Client: How does a binder grip a site where charged side chains sit right beside oily ones? My target is an NTP transferase domain-containing protein from Actinomycetota, and my binder is a nanobody.

Target: MTATEEIVGLVPAAGYATRLQPLASSKEVLEIRGRPVMSFLLDRMRLAGCSRIRITTRPEKTDVVEYARREGVEVVLAHPESVSDSLLAGLAGLPNDAVALVGFPDTIWEPDDGFVPLLAEIRAGADIVLGLFEVGEPERCDVVEVSPSGEVRRISVKPERAATNLTWGILAARVASLRGLAGWDEPGRYFDALAGTGTLRSLRLGGPYDDAGTPSALTRLASDRVYDETGRRDPA

Starting nanobody: QVQLQESGGGLVQAGGSLRLSCAASGSTLSGKLVGWYRQAPGKQREFVAISKDDLSSYAGSVKGRFTISRDNAKNTVYLQMNSLEPEDTAVYYCNVRRFFESYWGQGTQVTVSA

Computed backbone of the complex, before any changes:
């Protein structure tokens, strides 16, 4: 990868049609202790070297549009029917050899440099690299089964009974490979179709993953010390 | 009370250099996410540079010309700006973030004349 290779952050924030986040229209910018939830993802994308960040949202989500403008984030206005449609809208006009970083705007996760090792796998020849987290309610997620070497064996979208507690929460991908989302309403189904092909890799990220897009999660995060003042995970 | 004070702005001709400083008080910078942002008149604020520990990253428009650095002993973050262009004219803000906290300085004006 040369110094001129473009890394673009993609943030699906359209709300109503997404299968991976709550439909509440303003949760992406709701503040936890003075920080909008989406600010965590923006920091992580920037730290990984994104030259541009694009948020896909609806025109009527004016609070999200205004926030993006204040952060210097590009806004793609669309009416996507799914998370896949939202991501595809964000790919418009990007070079096929560019790298996209994807994360969800209502999540908070560690480590804050978690995109960096995913980029390293792209540079080593992977087309799509999933960042995996352990979660407490895997049946509400895309559940990922992996080999000991990190090869993805299977992805189950919101299974009735989860085989593991691993979900993908972030990814890095060549833009060309991510265009393959066309025709798939759920990204997890597309990734499952790629399992075992060698083009899809995964890495387990060792930190917590929180869905901060619900009022109860926001209240818990605001009142609990999930991270201490030094930036380390709070054991309580 | 965390306070950030930017300095080092001024008027410079195109092709010139400036070094901005952001002195922090009330908290240490070590282990925190530090950054520089800028806002030109009539434009939206934009990302310039970010750093934590050994990682640094830059907006595409400044990569290769600007360098973020820090001196933890002085509790200060710097932005070295070289090969300045008129399009770099803006108020520059430093930002320090940790988890749910985000602190901004008051800004320092940089003006690059053609």
């Amino acid at each position: 990868m040369t110094a001129t290779e473009e890394i673009v952050g993609l943030v699906p924030a359209a709300g109503y049609a997404t299968r991976l986040q709550p439909l509440a229209s303003s949760k992406e910018v709701l503040e936890i202790r003075g920080r909008p939830v989406m600010s965590f993802l923006l920091d992580r994308m920037r730290l990984a070297g994104c030259s541009r960040i694009r948020i896909t949202t609806r025109p009527e989500k004016t609070d999200v549009v205004e926030y993006a403008r204040r952060e210097g984030v590009e806004v793609v206005l669309a009416h996507p029917e799914s998370v896949s449609d939202s991501l595809l809208a964000g790919l418009a006009g990007l070079p096929n050899d560019a790298v996209a970083l994807v994360g969800f705007p209502d999540t908070i996760w560690e480590p804050d440099d978690g995109f960096v090792p995913l980029l390293a796998e792209i540079r080593a020849g992977a087309d799509i690299v999933l960042g995996l987290f352990e979660v407490g309610e895997p049946e509400r997620c895309d559940v990922v089964e992996v080999s000991p070497s990190g090869e993805v064996r299977r992805i189950s979208v919101k299974p009735e009974r989860a085989a593991t507690n691993l979900t993908w929460g972030i990814l890095a991908a060549r833009v060309a490979s991510l265009r393959g989302l066309a025709g798939w309403d759920e990204p997890g189904r597309y990734f499952d179709a790629l399992a075992g092909t060698g083009t899809l890799r995964s890495l387990r990220l060792g930190g917590p993953y929180d869905d901060a897009g619900t009022p109860s999660a926001l209240t818990r995060l605001a009142s609990d010390r999930v991270y201490d003042e030094t930036g380390r995970r709070d054991p309580a | 009370q965390v306070q950030l004070q930017e300095s080092g702005g001024g008027l410079v001709q195109a092709g010139g250099s400036l070094r901005l400083s952001c002195a922090a008080s009330g908290s240490t910078l070590s282990g925190k996410l530090v950054g520089w942002y800028r806002q030109a008149p009539g434009k939206q604020r934009e990302f310039v540079a970010i750093s934590k520990d050994d990682l640094s990253s830059y907006a595409g428009s400044v990569k290769g010309r600007f360098t973020i650095s820090r001196d933890n002993a002085k509790n200060t973050v710097y932005l070295q700006m070289n090969s300045l262009e008129p399009e770099d004219t803006a108020v520059y803000y430093c930002n320090v973030r940790r988890f749910f906290e985000s602190y901004w300085g008051q800004g320092t004006q940089v003006t690059v004349s053609a």

Consultant: It has to cover nonpolar surface without stranding charges away from water or a partner. Every structure and binding outcome here is computed, not measured. Numbering runs sequentially along each chain, with no antibody scheme. In the starting model, the binder's CDR1 and CDR2 loops gather around target L47, while CDR3 reaches target R35, F40 and I108.

Client: Say what the first trial's edit, I50→K, does to the interaction with the target.

Consultant: It is predicted to loosen it greatly. Binder I50, in CDR2, rests against R46 and L47 on a target helix. With lysine, no reliable binding arrangement emerges. A positive charge probably sits badly between an arginine and a leucine, so I50 stays.

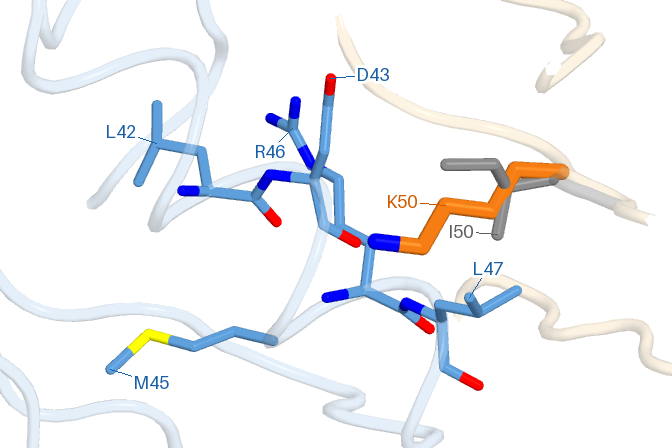
I50→K overlaid on the earlier pose, with the old side chain gray, the new one orange, and target residues including D43, R46 and L47 blue. Dashes in these pictures mark polar contacts in a single prediction; the text goes by what most predictions agree on, which may be fewer bonds.

Client: How would you categorise R98→F: affinity-enhancing, affinity-reducing or affinity-neutral?

Consultant: About affinity-neutral, as modelled. Binder R98, in CDR3, touches target E229 and hydrogen-bonds to its backbone. Phenylalanine gives up that bond but lies against both E229 and T230 in the target loop, perhaps an even trade. The starting design remains the best design so far.

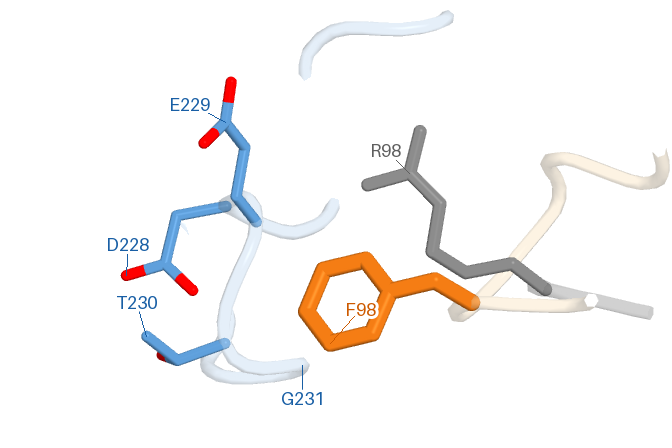
R98→F beside target D228, E229, T230 and G231.

Client: Does S57→N do anything to binding at all?

Consultant: Yes, it strengthens predicted binding. Binder S57, in CDR2, hydrogen-bonds to the backbone of target R46 and G49. Asparagine keeps the R46 bond, reaches the backbone of target C50 and settles against G49. Its longer amide seems to suit the spacing of these backbone groups. N57 is carried forward.

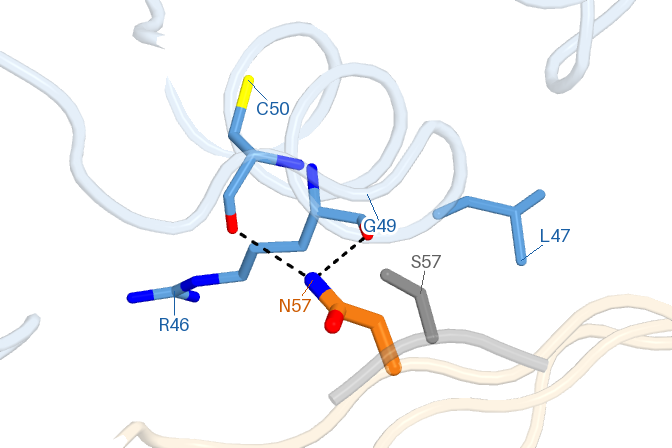
S57→N with target R46, L47, G49 and C50.

Client: Which direction does binding move with N57→D/F100→I?

Consultant: Sharply downward in the prediction, which offers no trustworthy complex. Aspartate at binder position 57 cannot donate hydrogen bonds to the target backbone as asparagine can. Binder F100, in CDR3, nestles among target I32, R33, F40, I108 and Y227, where isoleucine may fit differently. Either edit could be responsible, and neither is kept.

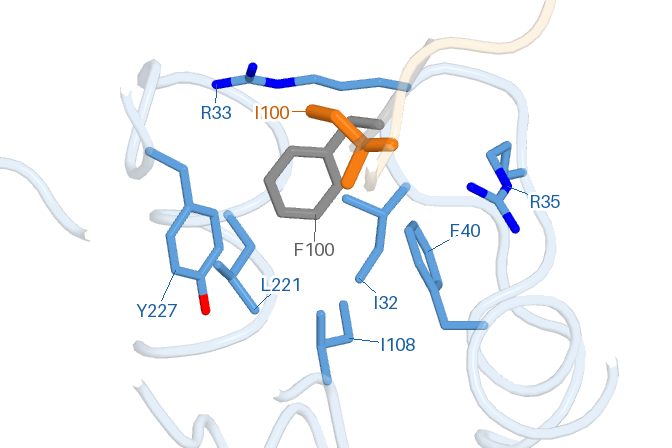
F100→I overlaid on the earlier pose, near target I32, R33, F40, I108 and Y227.

Client: What does K52→R do to the interaction?

Consultant: It loosens the modelled interaction. Binder K52, in CDR2, leans on target L47 and forms a salt bridge with target D112. Arginine bridges to both D112 and D113 but leaves L47. The lost nonpolar contact may outweigh the added charge pairing, so K52 stays.

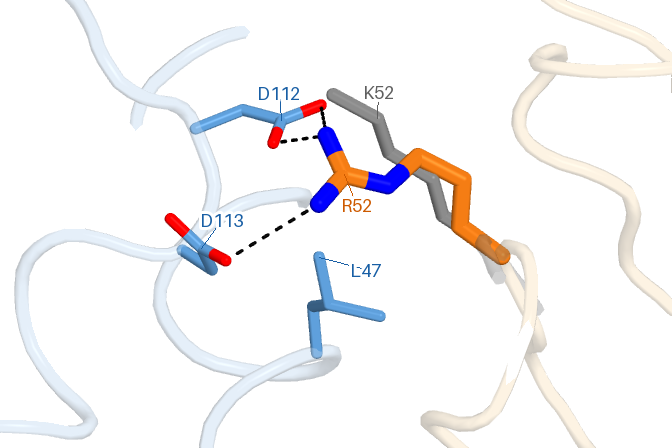
K52→R with target L47, D112 and D113.

Client: Which affinity category does S51→Y fall into?

Consultant: Roughly affinity-neutral, by prediction. Serine and tyrosine alike only graze target L47 from this CDR2 position, so the ring apparently finds little to hold. The edit is not adopted.

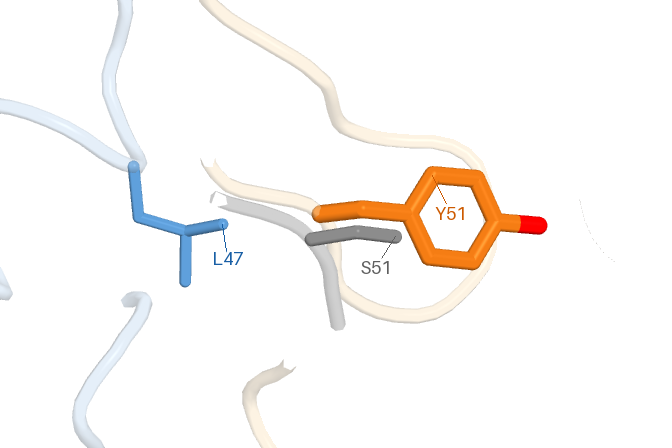
S51→Y near target L47.

Client: Does F99→Q affect binding at all?

Consultant: Yes, it is expected to weaken it greatly. Binder F99, in CDR3, lies against target E110 and G231, and its backbone hydrogen-bonds to target R35. Glutamine keeps that bond and the E110 contact, trades G231 for target Y227, and adds a hydrogen bond to target R44. These contacts don't explain so large a loss, though burying an amide may cost more than burying a ring. F99 stays.

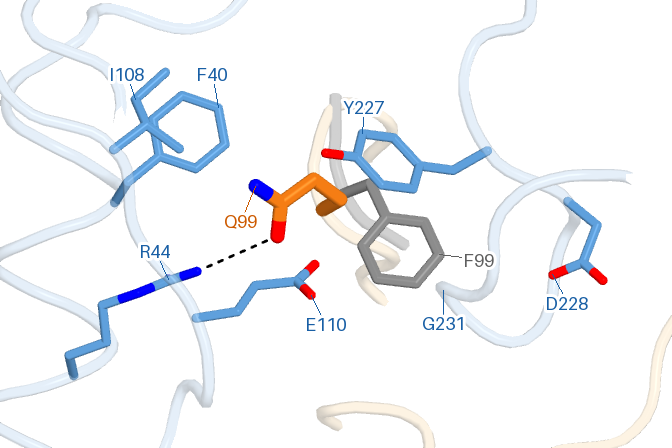
F99→Q among target R44, E110, Y227 and G231.

Client: Which way does binding go with I50→S/N57→M?

Consultant: Far downward, as computed, with no dependable placement of the nanobody. Serine removes most of the bulk that binder I50 now sets against target D43 and R46. Methionine cannot reproduce binder N57's hydrogen bonds to the backbone of target R46 and C50. Both losses are plausible causes, but this trial cannot separate them. Both edits are dropped.

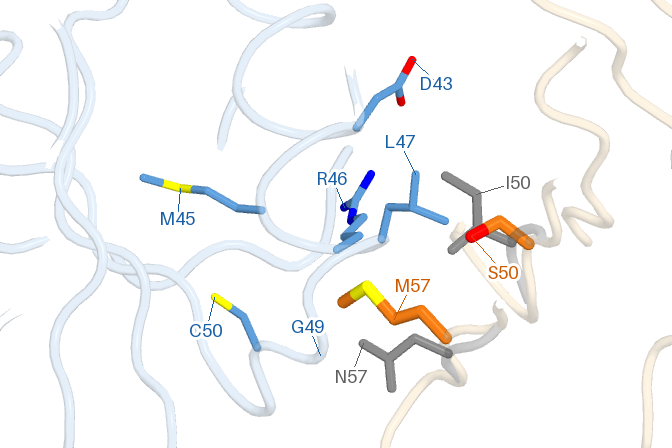
I50→S/N57→M overlaid on the earlier pose, with target D43, R46, L47, G49 and C50.

Client: Tell me what L33→Y/L55→K does to the interaction.

Consultant: It loosens the predicted interaction severely. Binder L33, in CDR1, touches target D43 and L47, while binder L55, in CDR2, touches target L47 and V116. The variant's geometry is too uncertain to read. Tyrosine might crowd the helix, or lysine might put charge against oily surface. The best design so far keeps both leucines.

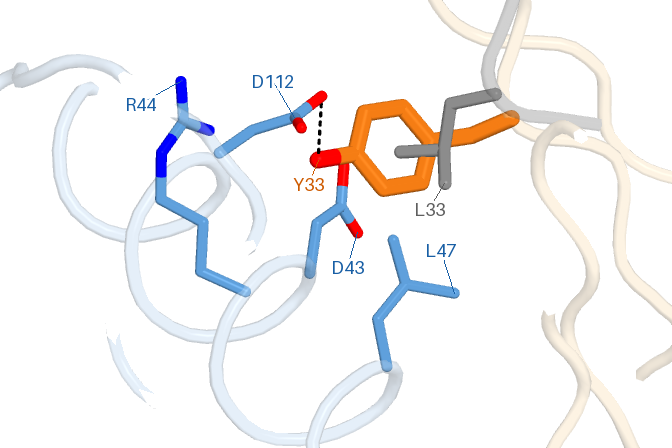
L33→Y with target D43, R44, L47 and D112.

Client: Is R97→N/F99→S affinity-enhancing, affinity-reducing or affinity-neutral?

Consultant: Strongly affinity-reducing, according to the prediction, and no convincing complex forms. Binder R97, in CDR3, makes a salt bridge with target D43, despite the like charge of target R35 nearby. Asparagine removes that attraction along with any repulsion, while serine removes binder F99's ring from target E110 and G231. Each edit's share is unknown, and neither goes forward.

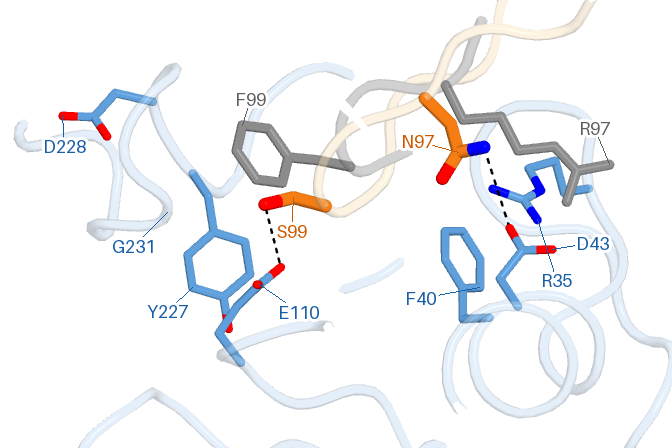
R97→N/F99→S with target R35, D43, E110 and G231.

Client: Does F100→S alone make any difference?

Consultant: Yes, it greatly weakens modelled binding. Binder F100 covers the largely nonpolar patch around target I32, F40, I108 and Y227, and with serine the nanobody cannot be placed with confidence. A small polar side chain probably leaves that patch uncovered. The edit is discarded.

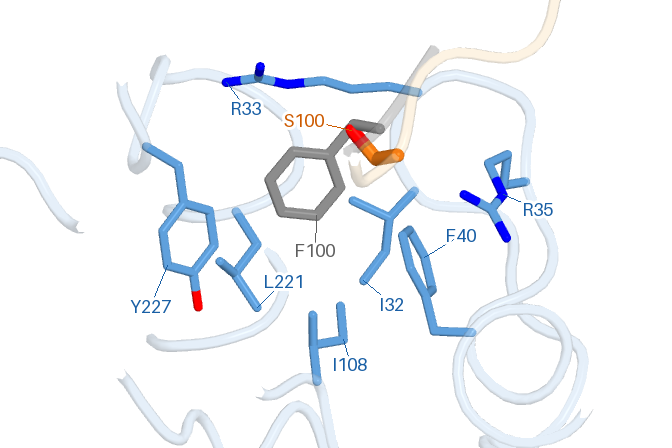
F100→S overlaid on the earlier pose, near target I32, F40, I108 and Y227.

Client: In which direction does L33→I/F100→L take binding?

Consultant: Upward, in the prediction. Binder I33 keeps target D43 and L47 and also reaches D112. Binder L100 holds target R33, F40 and I108 but loses I32 and Y227, so an aromatic ring appears dispensable here.

The surroundings shift too. Binder I50 gains packing against target L47, binder N57 moves its packing from target G49 to R46, and binder R97 stops packing against target D43. Binder F99 meets target P208 but loses its backbone bond to target R35. Neither edit can take sole credit, and both join N57 in the best design so far.

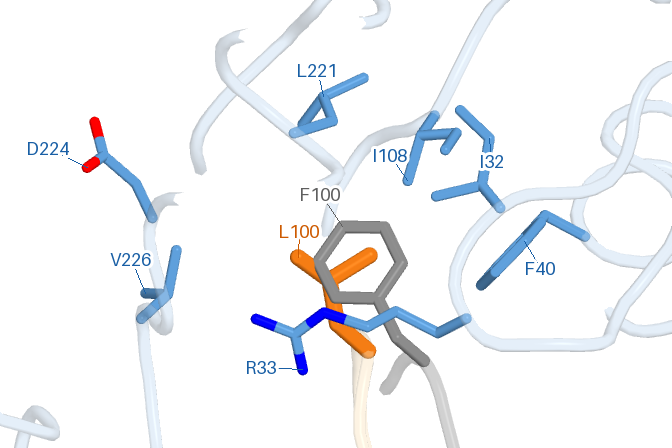
F100→L among target I32, R33, F40 and I108.

Client: What happens to the interaction with K32→R?

Consultant: Nothing notable is predicted; the interaction holds. Neither lysine nor arginine makes lasting contact with the target from this CDR1 position, and the charge is unchanged. The binder keeps K32.

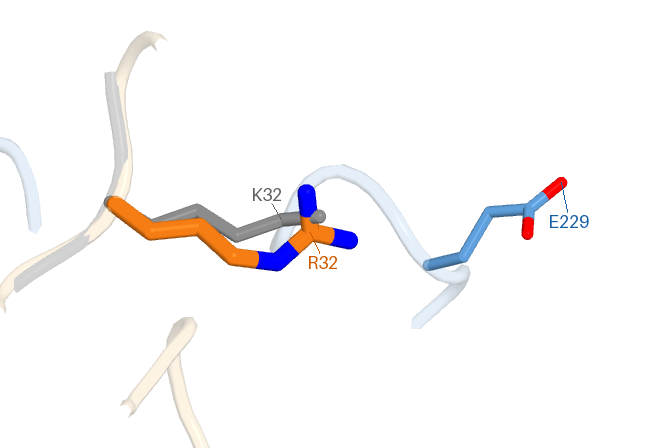
K32→R with target E229.

Client: How would you classify S102→E for affinity?

Consultant: Affinity-enhancing, as computed. Binder S102, in CDR3, only brushes target R35, whereas glutamate lies against it and forms a salt bridge. The negative charge may also ease the closeness of binder R97 to that arginine.

Elsewhere, binder K52 gains a salt bridge to target D113, and binder N57 and R97 regain packing against target G49 and D43, respectively. Binder L55 loses target L47, and binder F99 loses target P208. E102 is carried forward.

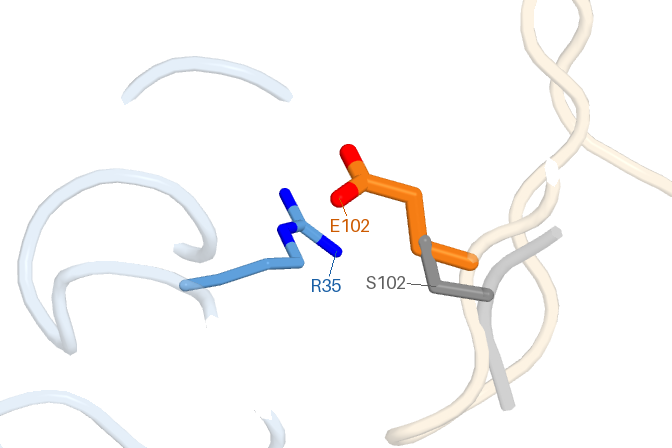
S102→E beside target R35.

Client: Does F99→M/L100→E change binding at all?

Consultant: Yes, it weakens predicted binding by a large margin. Binder F99 lies along target E110, E229, T230 and G231; methionine keeps E110 and G231 and picks up target Y227. Binder L100 now touches target R33, F40, I108 and Y227, of which glutamate retains only R33. A charge probably suits that oily patch poorly, although the methionine may contribute too. Neither edit is kept.

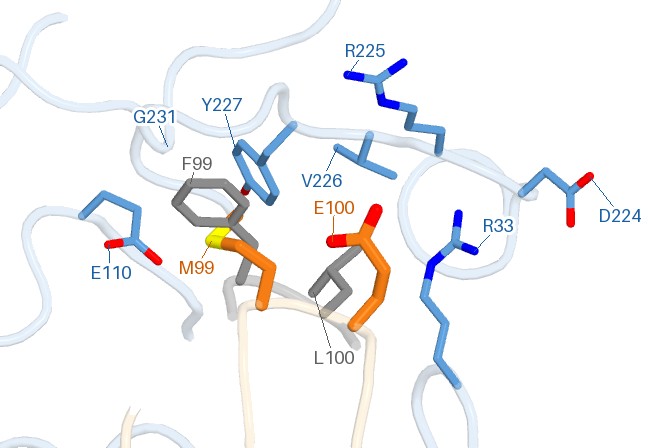
F99→M/L100→E with target R33, E110, Y227 and G231.

Client: Which design is best overall?

Consultant: The one carrying L33→I/S57→N/F100→L/S102→E. It is predicted to bind far better than the start, with a confidently modelled interface.

Final nanobody: QVQLQESGGGLVQAGGSLRLSCAASGSTLSGKIVGWYRQAPGKQREFVAISKDDLSNYAGSVKGRFTISRDNAKNTVYLQMNSLEPEDTAVYYCNVRRFLEEYWGQGTQVTVSA

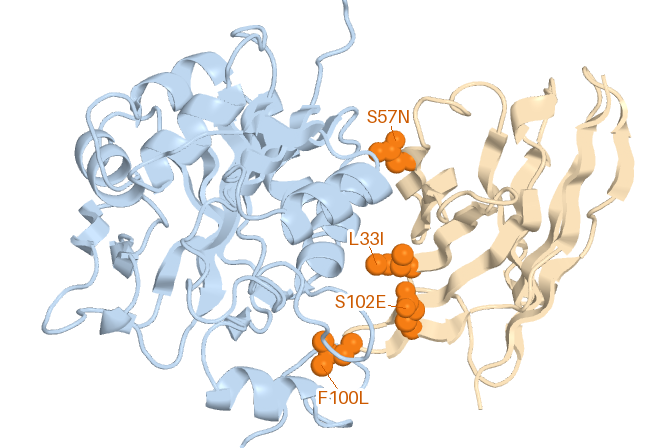
The whole final complex, with the target pale blue, the binder pale orange, and side chains that differ from the start as orange spheres.

Client: So what does this target want from a binder?

Consultant: The predictions favor nonpolar contacts bordered by well-matched polar ones. On the binder, that means aliphatic I33 and I50 against the helix bearing target L47, and L55 against target V116. In CDR3, they favor phenylalanine at 99 and a sizeable hydrophobic residue at 100, such as leucine, over target F40 and I108.

For the polar contacts, they favor an amide at binder 57 to bond with the target backbone, and lysine over arginine at binder 52, spanning target L47 and D112. Binder R97 and E102 supply opposite charges to target D43 and R35, respectively.

They argue against lysine at binder 50, glutamine at 99 and serine at 100. The evidence against tyrosine at 33, lysine at 55 and glutamate at 100 is less direct, because those edits come in pairs. The edits at binder 32, 51 and 98 make little predicted difference. Above all, avoid giving up nonpolar contact just to add a hydrogen bond or salt bridge: at binder 52 and 99, the extra bond comes with weaker predicted binding.